The target was a bacterial DUF3574 domain-containing protein, taken as this sequence: MRRLAPLFILWAIACSSVLYVREQCDTLYFGTARPDGTSVTDAEWRQFVREVIEPHVPGFTQWAAQGEWKGKSEATHIVQIVHSAREQPPIAQMIAEYKQRFAQESVLHVRSIVWLQVR

The starting binder was a nanobody, numbered sequentially rather than by an antibody scheme: QVQLVETGGGLVQPGGSLRLSCTASGFTISSYSPTWYRQAPGKQRELVAVINASGSYTNYTDSVRGRFTISRDNTKNMVYLQMNSLKPEDTAVYYCNVLGNNSWGQGTQVTVSS

Co-folded model of the target and the binder:
Amino acid sequence: MRRLAPLFILWAIACSSVLYVREQCDTLYFGTARPDGTSVTDAEWRQFVREVIEPHVPGFTQWAAQGEWKGKSEATHIVQIVHSAREQPPIAQMIAEYKQRFAQESVLHVRSIVWLQVR
Amino acid sequence: QVQLVETGGGLVQPGGSLRLSCTASGFTISSYSPTWYRQAPGKQRELVAVINASGSYTNYTDSVRGRFTISRDNTKNMVYLQMNSLKPEDTAVYYCNVLGNNSWGQGTQVTVSS
């Protein structure tokens, strides 16, 4: 008597699950208008970035924008830093430095949760 | 009062080593990202090394990368700078500070001379 065992072919579905990692995105809005009626110059901004931002984070993105409030326009530098929750950039300290150097009363700071991968 | 006190400077020959210490008093440094700076005579103060609050990220100015190591001991409220393979160009007063703090310590003199 021959036993016929059924062959089960297990299809190993290689699920290349593209996992997104949950991280934090800090967006900083650096207004350039000074109380004395002057503006933060491009040279002053580049120096701030080189001395305060670049050394303290492995990477960031920046761009120039125009801020609008009650009919008044202001050139604004935007800095975006994506990082893990465990590796916090010194955001409060960066803001404090900007406010001291350029006599600013406030800097808008927006934090969002993002899901990212690097392809 | 918030104070940062630098120690460990001295006179050393080229190729020598020094370890600088920075003691924070009047505040807890554990949530800060302290930075070592240096100022040579007639030059502006420049950034040397940074360390983040957890110690997981460090960065250095190019002229010291691979020779200097920043570290921290949050239990002692201290930051260190290990300086190896010292060059005459490293001669400066070294300062420790945190961003947004305008109170500088006296610094510690490092002199590298043959």
């Amino acid at each position: 008597m021959r036993r016929l065992a059924p062959l089960f072919i297990l299809w190993a579905i290689a699920c290349s699950s593209v996992l997104y990692v949950r991280e934090q995105c800090d967006t900083l809005y650096f207004g350039t208008a000074r109380p004395d009626g002057t503006s933060v110059t491009d040279a002053e901004w580049r120096q701030f970035v080189r001395e305060v931002i670049e050394p303290h984070v492995p990477g960031f993105t920046q761009w120039a924008a125009q801020g609008e409030w009650k009919g008044k326009s202001e050139a604004t530098h935007i800095v975006q830093i994506v990082h893990s929750a465990r590796e916090q950039p010194p955001i409060a300290q960066m803001i404090a430095e900007y406010k001291q150097r350029f006599a600013q009363e406030s800097v808008l700071h927006v934090r969002s949760i993002v899901w990212l991968q690097v392809r | 009062q918030v104070q940062l006190v630098e120690t460990g400077g001295g006179l050393v020959q080229p190729g020598g080593s020094l370890r600088l210490s920075c003691t924070a008093s009047g505040f807890t440094i554990s949530s800060y990202s302290p930075t070592w700076y240096r100022q040579a005579p007639g030059k502006q103060r420049e950034l040397v090394a940074v360390i983040n609050a957890s110690g997981s990220y460090t960065n250095y100015t190019d002229s010291v990368r691979g020779r200097f190591t920043i570290s921290r001991d949050n239990t002692k409220n201290m930051v260190y700078l290990q300086m190896n393979s010292l060059k005459p160009e490293d001669t400066a007063v070294y300062y420790c500070n945190v961003l947004g703090n305008n109170s500088w310590g006296q610094g510690t003199q490092v002199t590298v001379s043959s």

Every structure and binding verdict here came from computational prediction, not from measurement.

Swapping in V50L was predicted to leave the nanobody a far weaker binder. In the starting design, Val50 in CDR2 rested against Pro55 and His56, in a helical stretch of the target. With leucine there, the binder could no longer be placed reliably. Leucine is also hydrophobic, but it is longer and branches farther from the backbone, which suggested that shape mattered at this position. The starting design remained the incumbent, the best design so far.

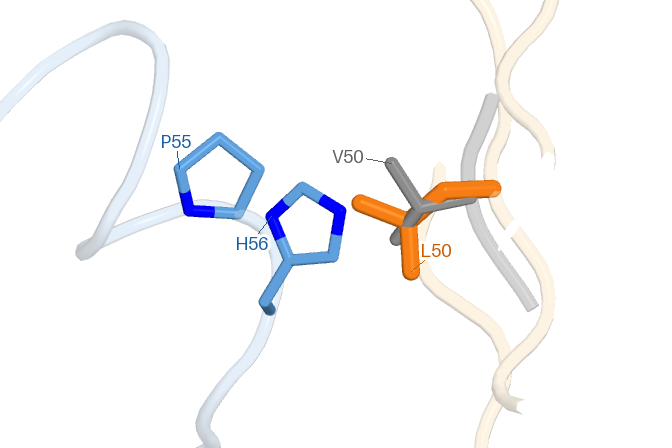
V50L beside target Pro55 and His56, with the old side chain in gray, the new one in orange and the target residues in blue. In every panel, a dashed line is a polar contact in that particular model; the discussion ignores those that don't recur across predictions.

For S33G, the computed binding verdict was unfavorable. The incumbent's Ser33, in CDR1, lay against target Pro90 and hydrogen-bonded through its backbone to target Gln93. Glycine kept no stable contact, and the binder's neighboring Tyr32 also came away from Gln93. Removing the side chain probably cost both a small packing surface and the restraint that held this part of the loop in position.

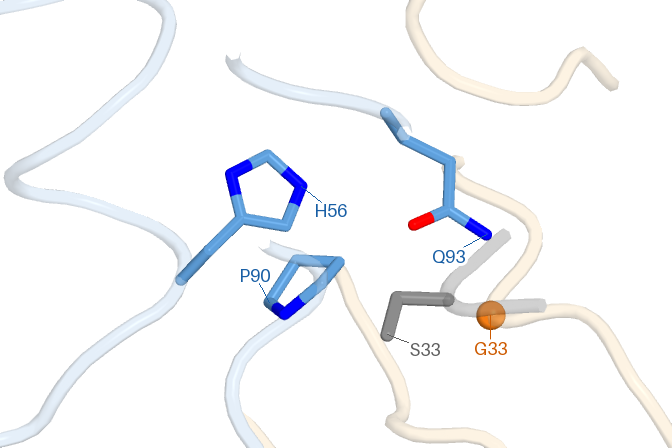
S33G with target His56, Pro90 and Gln93.

The L99Y mutant was flagged in the prediction as probably much looser than the incumbent. Leu99, in the binder's CDR3, had nestled among target Val52, His56, Gln93 and Met94, bridging two helical segments. The mutant had no dependable binding orientation. A likely reason was that a partly hydrophobic site suited to leucine could not accommodate a long, rigid ring tipped with a hydroxyl.

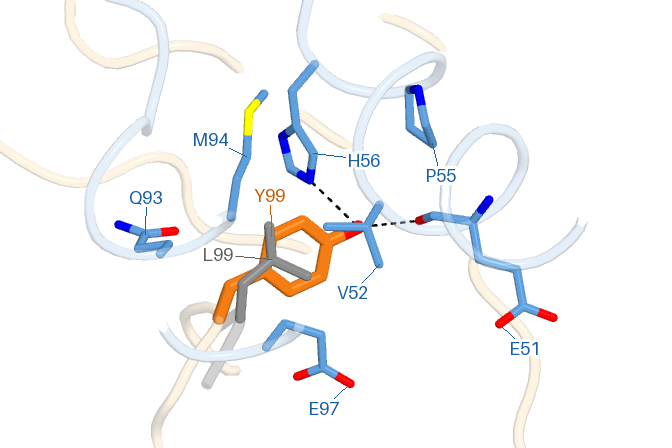
L99Y with target Glu51, Val52, Pro55, His56, Gln93, Met94 and Glu97.

In comparison to the incumbent, the binder carrying Y32T/V50M showed a large loss of predicted affinity. Its Tyr32 had leaned on target Gln93, and its Val50 on target Pro55 and His56, but the mutant complex was too uncertain for new contacts to be assigned. Methionine's extra length might have crowded position 50, as leucine's seemed to, although the loss of the aromatic ring at position 32 could also have contributed.

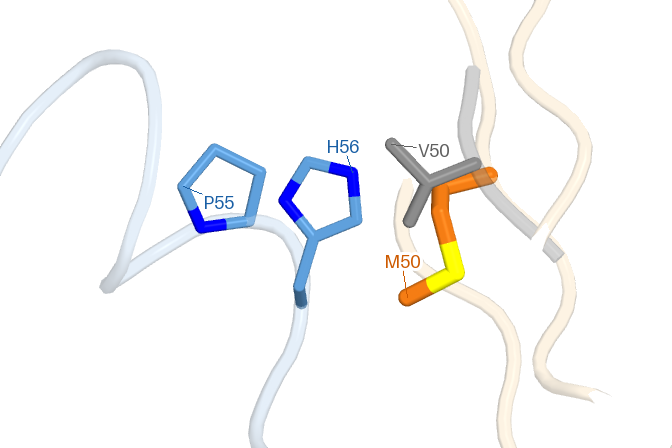
The V50M mutation of Y32T/V50M beside target Pro55 and His56.

When S33D was put into the binder, predicted affinity roughly held. Asp33 kept the contact with target Pro90 and both touched and hydrogen-bonded to target His56, whose imidazole is a natural partner for a carboxylate. The binder's Asn52 and Ser54 also gained hydrogen bonds to target Glu87. However, position 33 lost its backbone bond to target Gln93, and binder Tyr57 lost its bond to the backbone of target Pro55. Gains and losses apparently canceled, and the incumbent kept its serine.

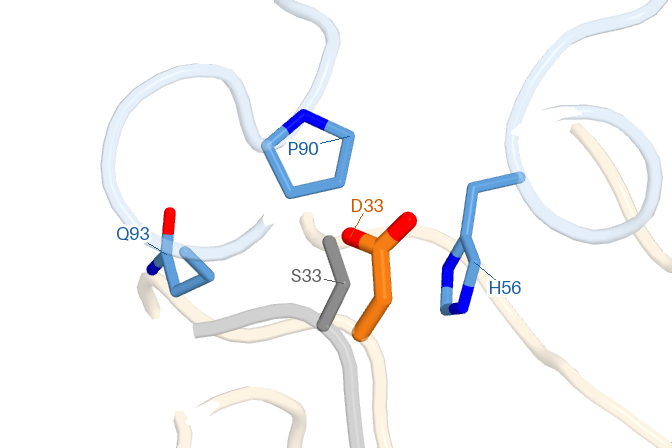
S33D with target His56, Pro90 and Gln93.

Substituting V50H made the nanobody a much weaker binder in the prediction. Where valine had met target Pro55 and His56 with a compact nonpolar surface, histidine presented a larger, polar ring, and no credible complex emerged. The result fitted the idea of a tight space with little allowance for added bulk.

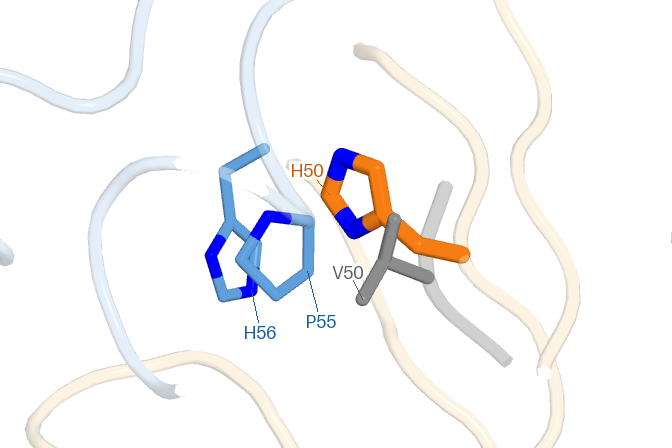
V50H beside target Pro55 and His56.

For V50L/S56D, the predicted verdict was strongly unfavorable. The binder's Ser56, in CDR2, had only grazed target Glu87, while its Val50 sat against target Pro55 and His56. The double mutant could not be positioned with any certainty. Aspartate might have been repelled by Glu87, but V50L alone had already caused a large loss, so little could be concluded about S56D.

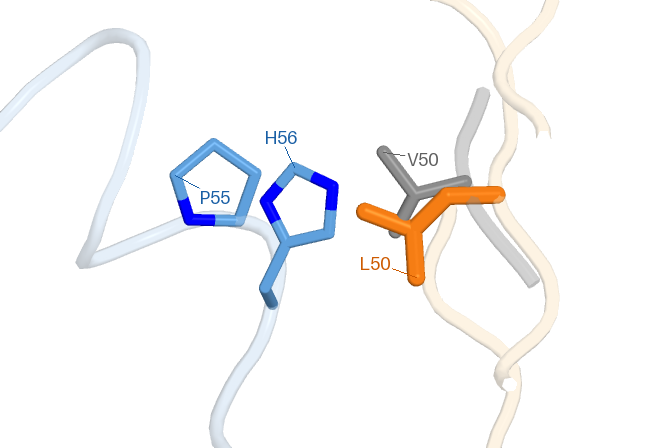
The V50L mutation of V50L/S56D beside target Pro55 and His56.

The prediction flagged S33Y as probably far looser than the incumbent. Serine had fitted against target Pro90 with its backbone bonded to target Gln93, whereas tyrosine left the binding arrangement unresolved. Taken with the glycine and aspartate mutants, this implied that binder position 33 benefited from a small side chain but lacked room for an aromatic ring.

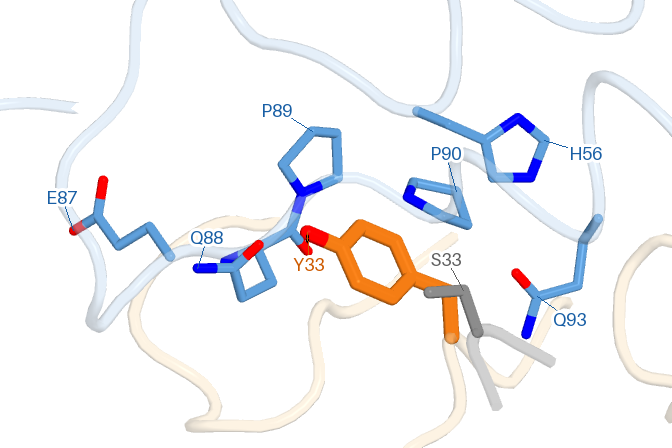
S33Y with target His56, Glu87, Gln88, Pro89, Pro90 and Gln93.

Compared with the incumbent, the binder carrying Y32L/S56A showed a gain in predicted affinity. Leu32 preserved tyrosine's contact with target Gln93, and Ala56 settled against target Arg86, where serine had merely brushed target Glu87. Nearby, binder Asn52 gained hydrogen bonds to the backbone of target Arg86 and Gln88, and binder Tyr57 came to rest on Glu87. In CDR3, Asn102 lost its hydrogen bond to target Gln100.

Alanine's small methyl group may have let CDR2 sit closer to the target loop, but neither mutation was tested alone, so the credit could not be divided. Both were carried forward in the new incumbent.

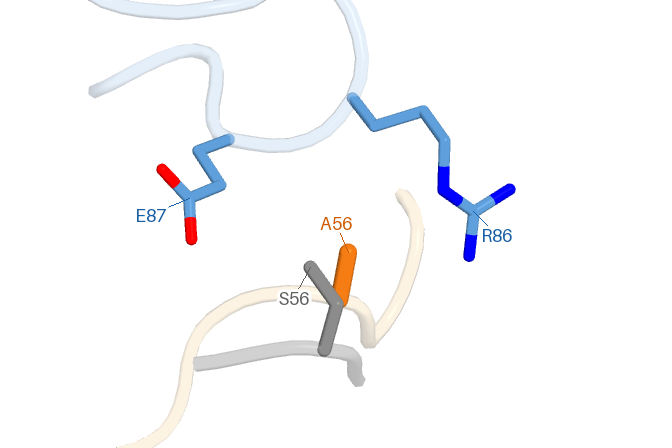
The S56A mutation of Y32L/S56A beside target Arg86 and Glu87.

When V50N/N52K was introduced, computed affinity fell sharply. The mutations put a polar amide where the binder's valine had met target Pro55 and His56, and a long, charged lysine where its asparagine had bonded to the backbone of target Arg86 and Gln88. No trustworthy placement was found. Either the loss of nonpolar packing or the loss of those hydrogen bonds could have been responsible.

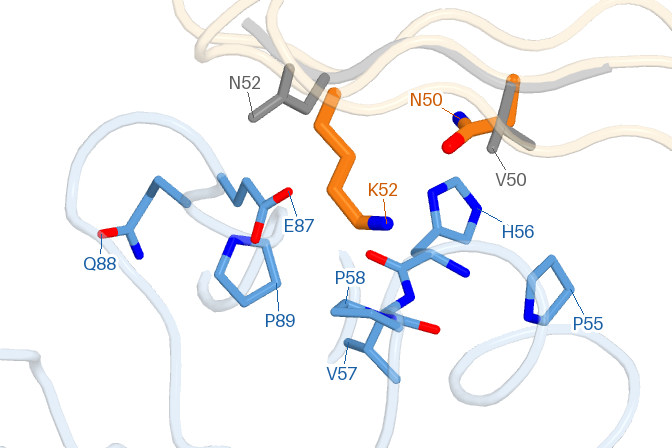
V50N/N52K laid onto the incumbent's pose, with target Pro55, His56, Val57, Pro58, Glu87, Gln88 and Pro89.

Swapping in N102S was predicted to make the nanobody a stronger binder. In the incumbent, Asn102 of CDR3 made only glancing contact with target Gln100, and the smaller serine did the same. The contacts therefore did not explain the improvement. The mutant became the incumbent, with N102S joining Y32L/S56A.

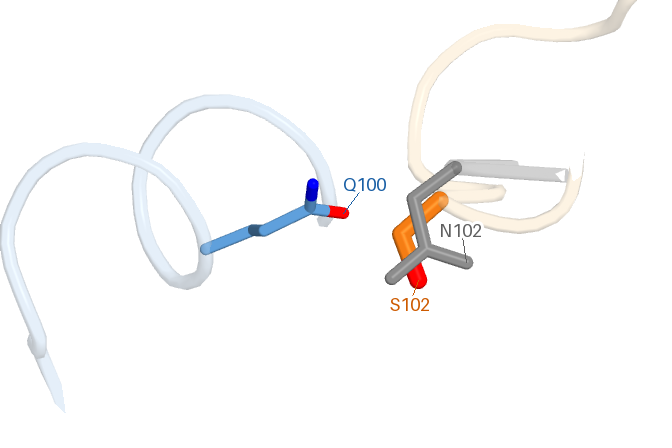
N102S beside target Gln100.

For T35N, the modelled binding verdict was favorable. Thr35, in the binder's CDR1, had scarcely reached target His56, whereas Asn35 formed a hydrogen bond to it. Asparagine carries its polar atoms farther from the backbone than threonine does, which plausibly closed the gap to the imidazole. Binder Leu32 lost its contact with target Gln93, apparently an affordable price. T35N was added to the incumbent.

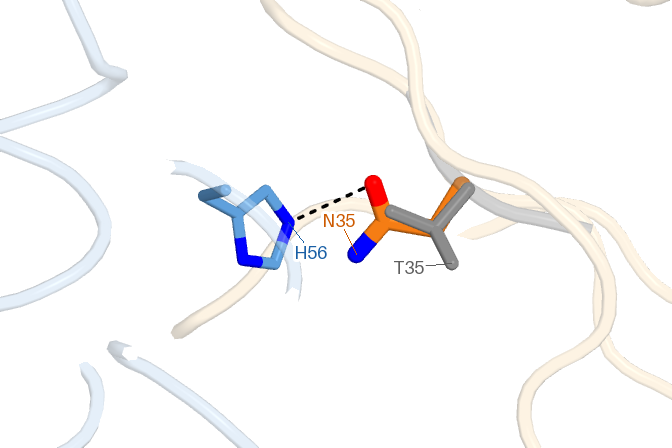
T35N beside target His56.

The A56T mutant was flagged by computation as probably looser than the incumbent. Threonine still lay against target Arg86, and binder Asn35 gained packing against target His56. However, binder Asn52 lost its bonds to the backbone of target Arg86 and Gln88, and binder Tyr57 parted from target Glu87. These were the contacts that had arrived with Y32L/S56A, suggesting that a branched side chain at position 56 propped CDR2 away from the target loop. Alanine was retained.

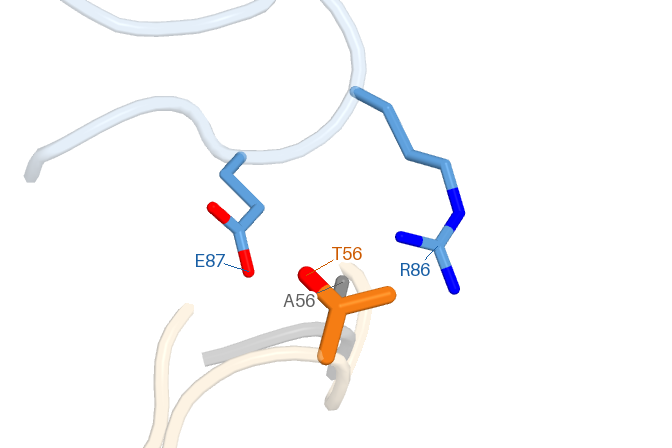
A56T beside target Arg86 and Glu87.

Relative to the incumbent, the binder carrying A56Q/L99D showed a steep loss of predicted affinity. Its Ala56 had touched target Arg86, and its Leu99 had filled the space among target Val52, His56, Gln93 and Met94. The mutant gave no reliable picture of the complex. Burying a carboxylate beside valine and methionine would be costly, and glutamine might have crowded CDR2, but the two effects could not be separated.

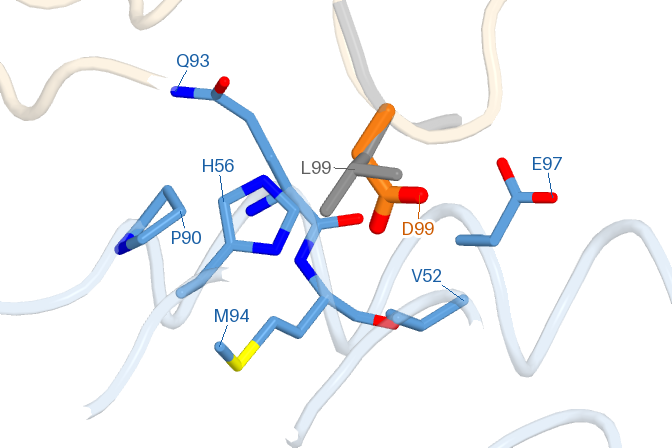
The L99D mutation of A56Q/L99D laid onto the incumbent's pose, with target Val52, His56, Pro90, Gln93, Met94 and Glu97.

When Y57N was put into the binder, predicted affinity dropped greatly. Tyr57 of CDR2 had spread across target His56, Val57, Pro58 and Glu87 while hydrogen-bonding to the backbone of target Pro55 and Val57. Asparagine kept only the contact with Glu87. Although an amide can form hydrogen bonds, it presumably lacked both the reach of tyrosine and the broad packing face of its ring.

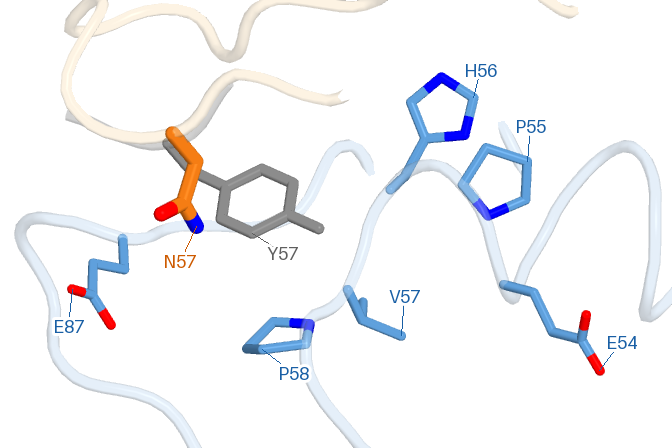
Y57N with target Glu54, Pro55, His56, Val57, Pro58 and Glu87.

Substituting N52S left the nanobody a weaker binder in the prediction. Asn52 had bonded to the backbone of target Arg86 and Gln88, but serine bonded to target Glu87 instead. Binder Ser54 likewise switched from the Arg86 backbone to Glu87, and binder Ala56 lost touch with Arg86. New packing between binder Asn35 and target His56 did not compensate. The shorter serine probably could not span the loop's backbone as the amide had, and the incumbent stood.

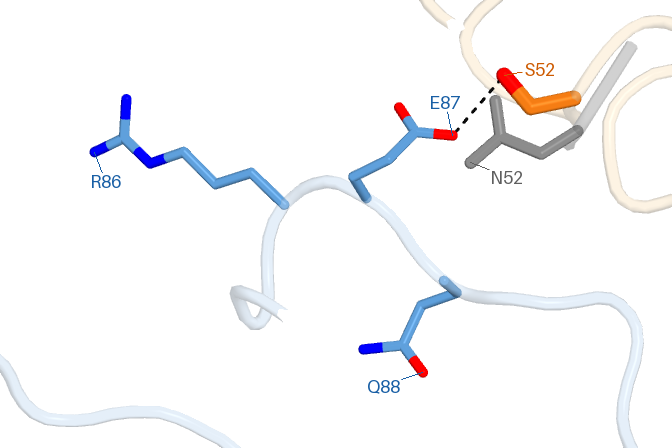
N52S with target Arg86, Glu87 and Gln88.

The best design overall carried Y32L/T35N/S56A/N102S. It was predicted to bind far better than the starting nanobody, through a confidently modelled interface.

Its sequence was: QVQLVETGGGLVQPGGSLRLSCTASGFTISSLSPNWYRQAPGKQRELVAVINASGAYTNYTDSVRGRFTISRDNTKNMVYLQMNSLKPEDTAVYYCNVLGNSSWGQGTQVTVSS

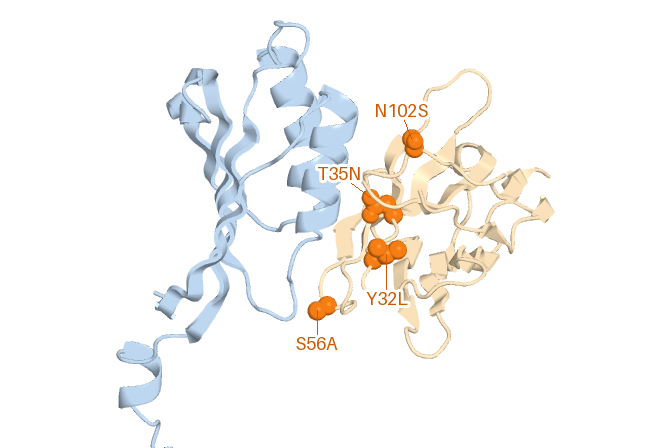
The whole final complex, with the target in pale blue, the binder in pale orange and the side chains that differ from the start as orange spheres.

The predictions favored a binder that surrounded target Pro55 and His56 with closely fitting side chains. On the binder, this meant a compact valine at position 50, a tyrosine at 57 for broad packing and backbone hydrogen bonds, a leucine at 99 to bridge the helical segments, and an asparagine at 35 to reach His56. Framework Leu47 and CDR2 Asn59 also engaged target Pro55, and the backbone of binder Gly100 bonded to target Glu97, though these positions were never varied.

Along the target loop from Arg86 to Pro90, the predictions favored small binder residues and bonds to the target backbone: serine or aspartate at 33, asparagine at 52 supported by Ser54, and alanine at 56. Serine was preferred to asparagine at 102 for no evident structural reason, and Leu32 had no demonstrated benefit of its own. The changes to avoid were added bulk at 50 or 56, tyrosine at 33 or 99, glycine at 33, and shorter side chains at 52 or 57.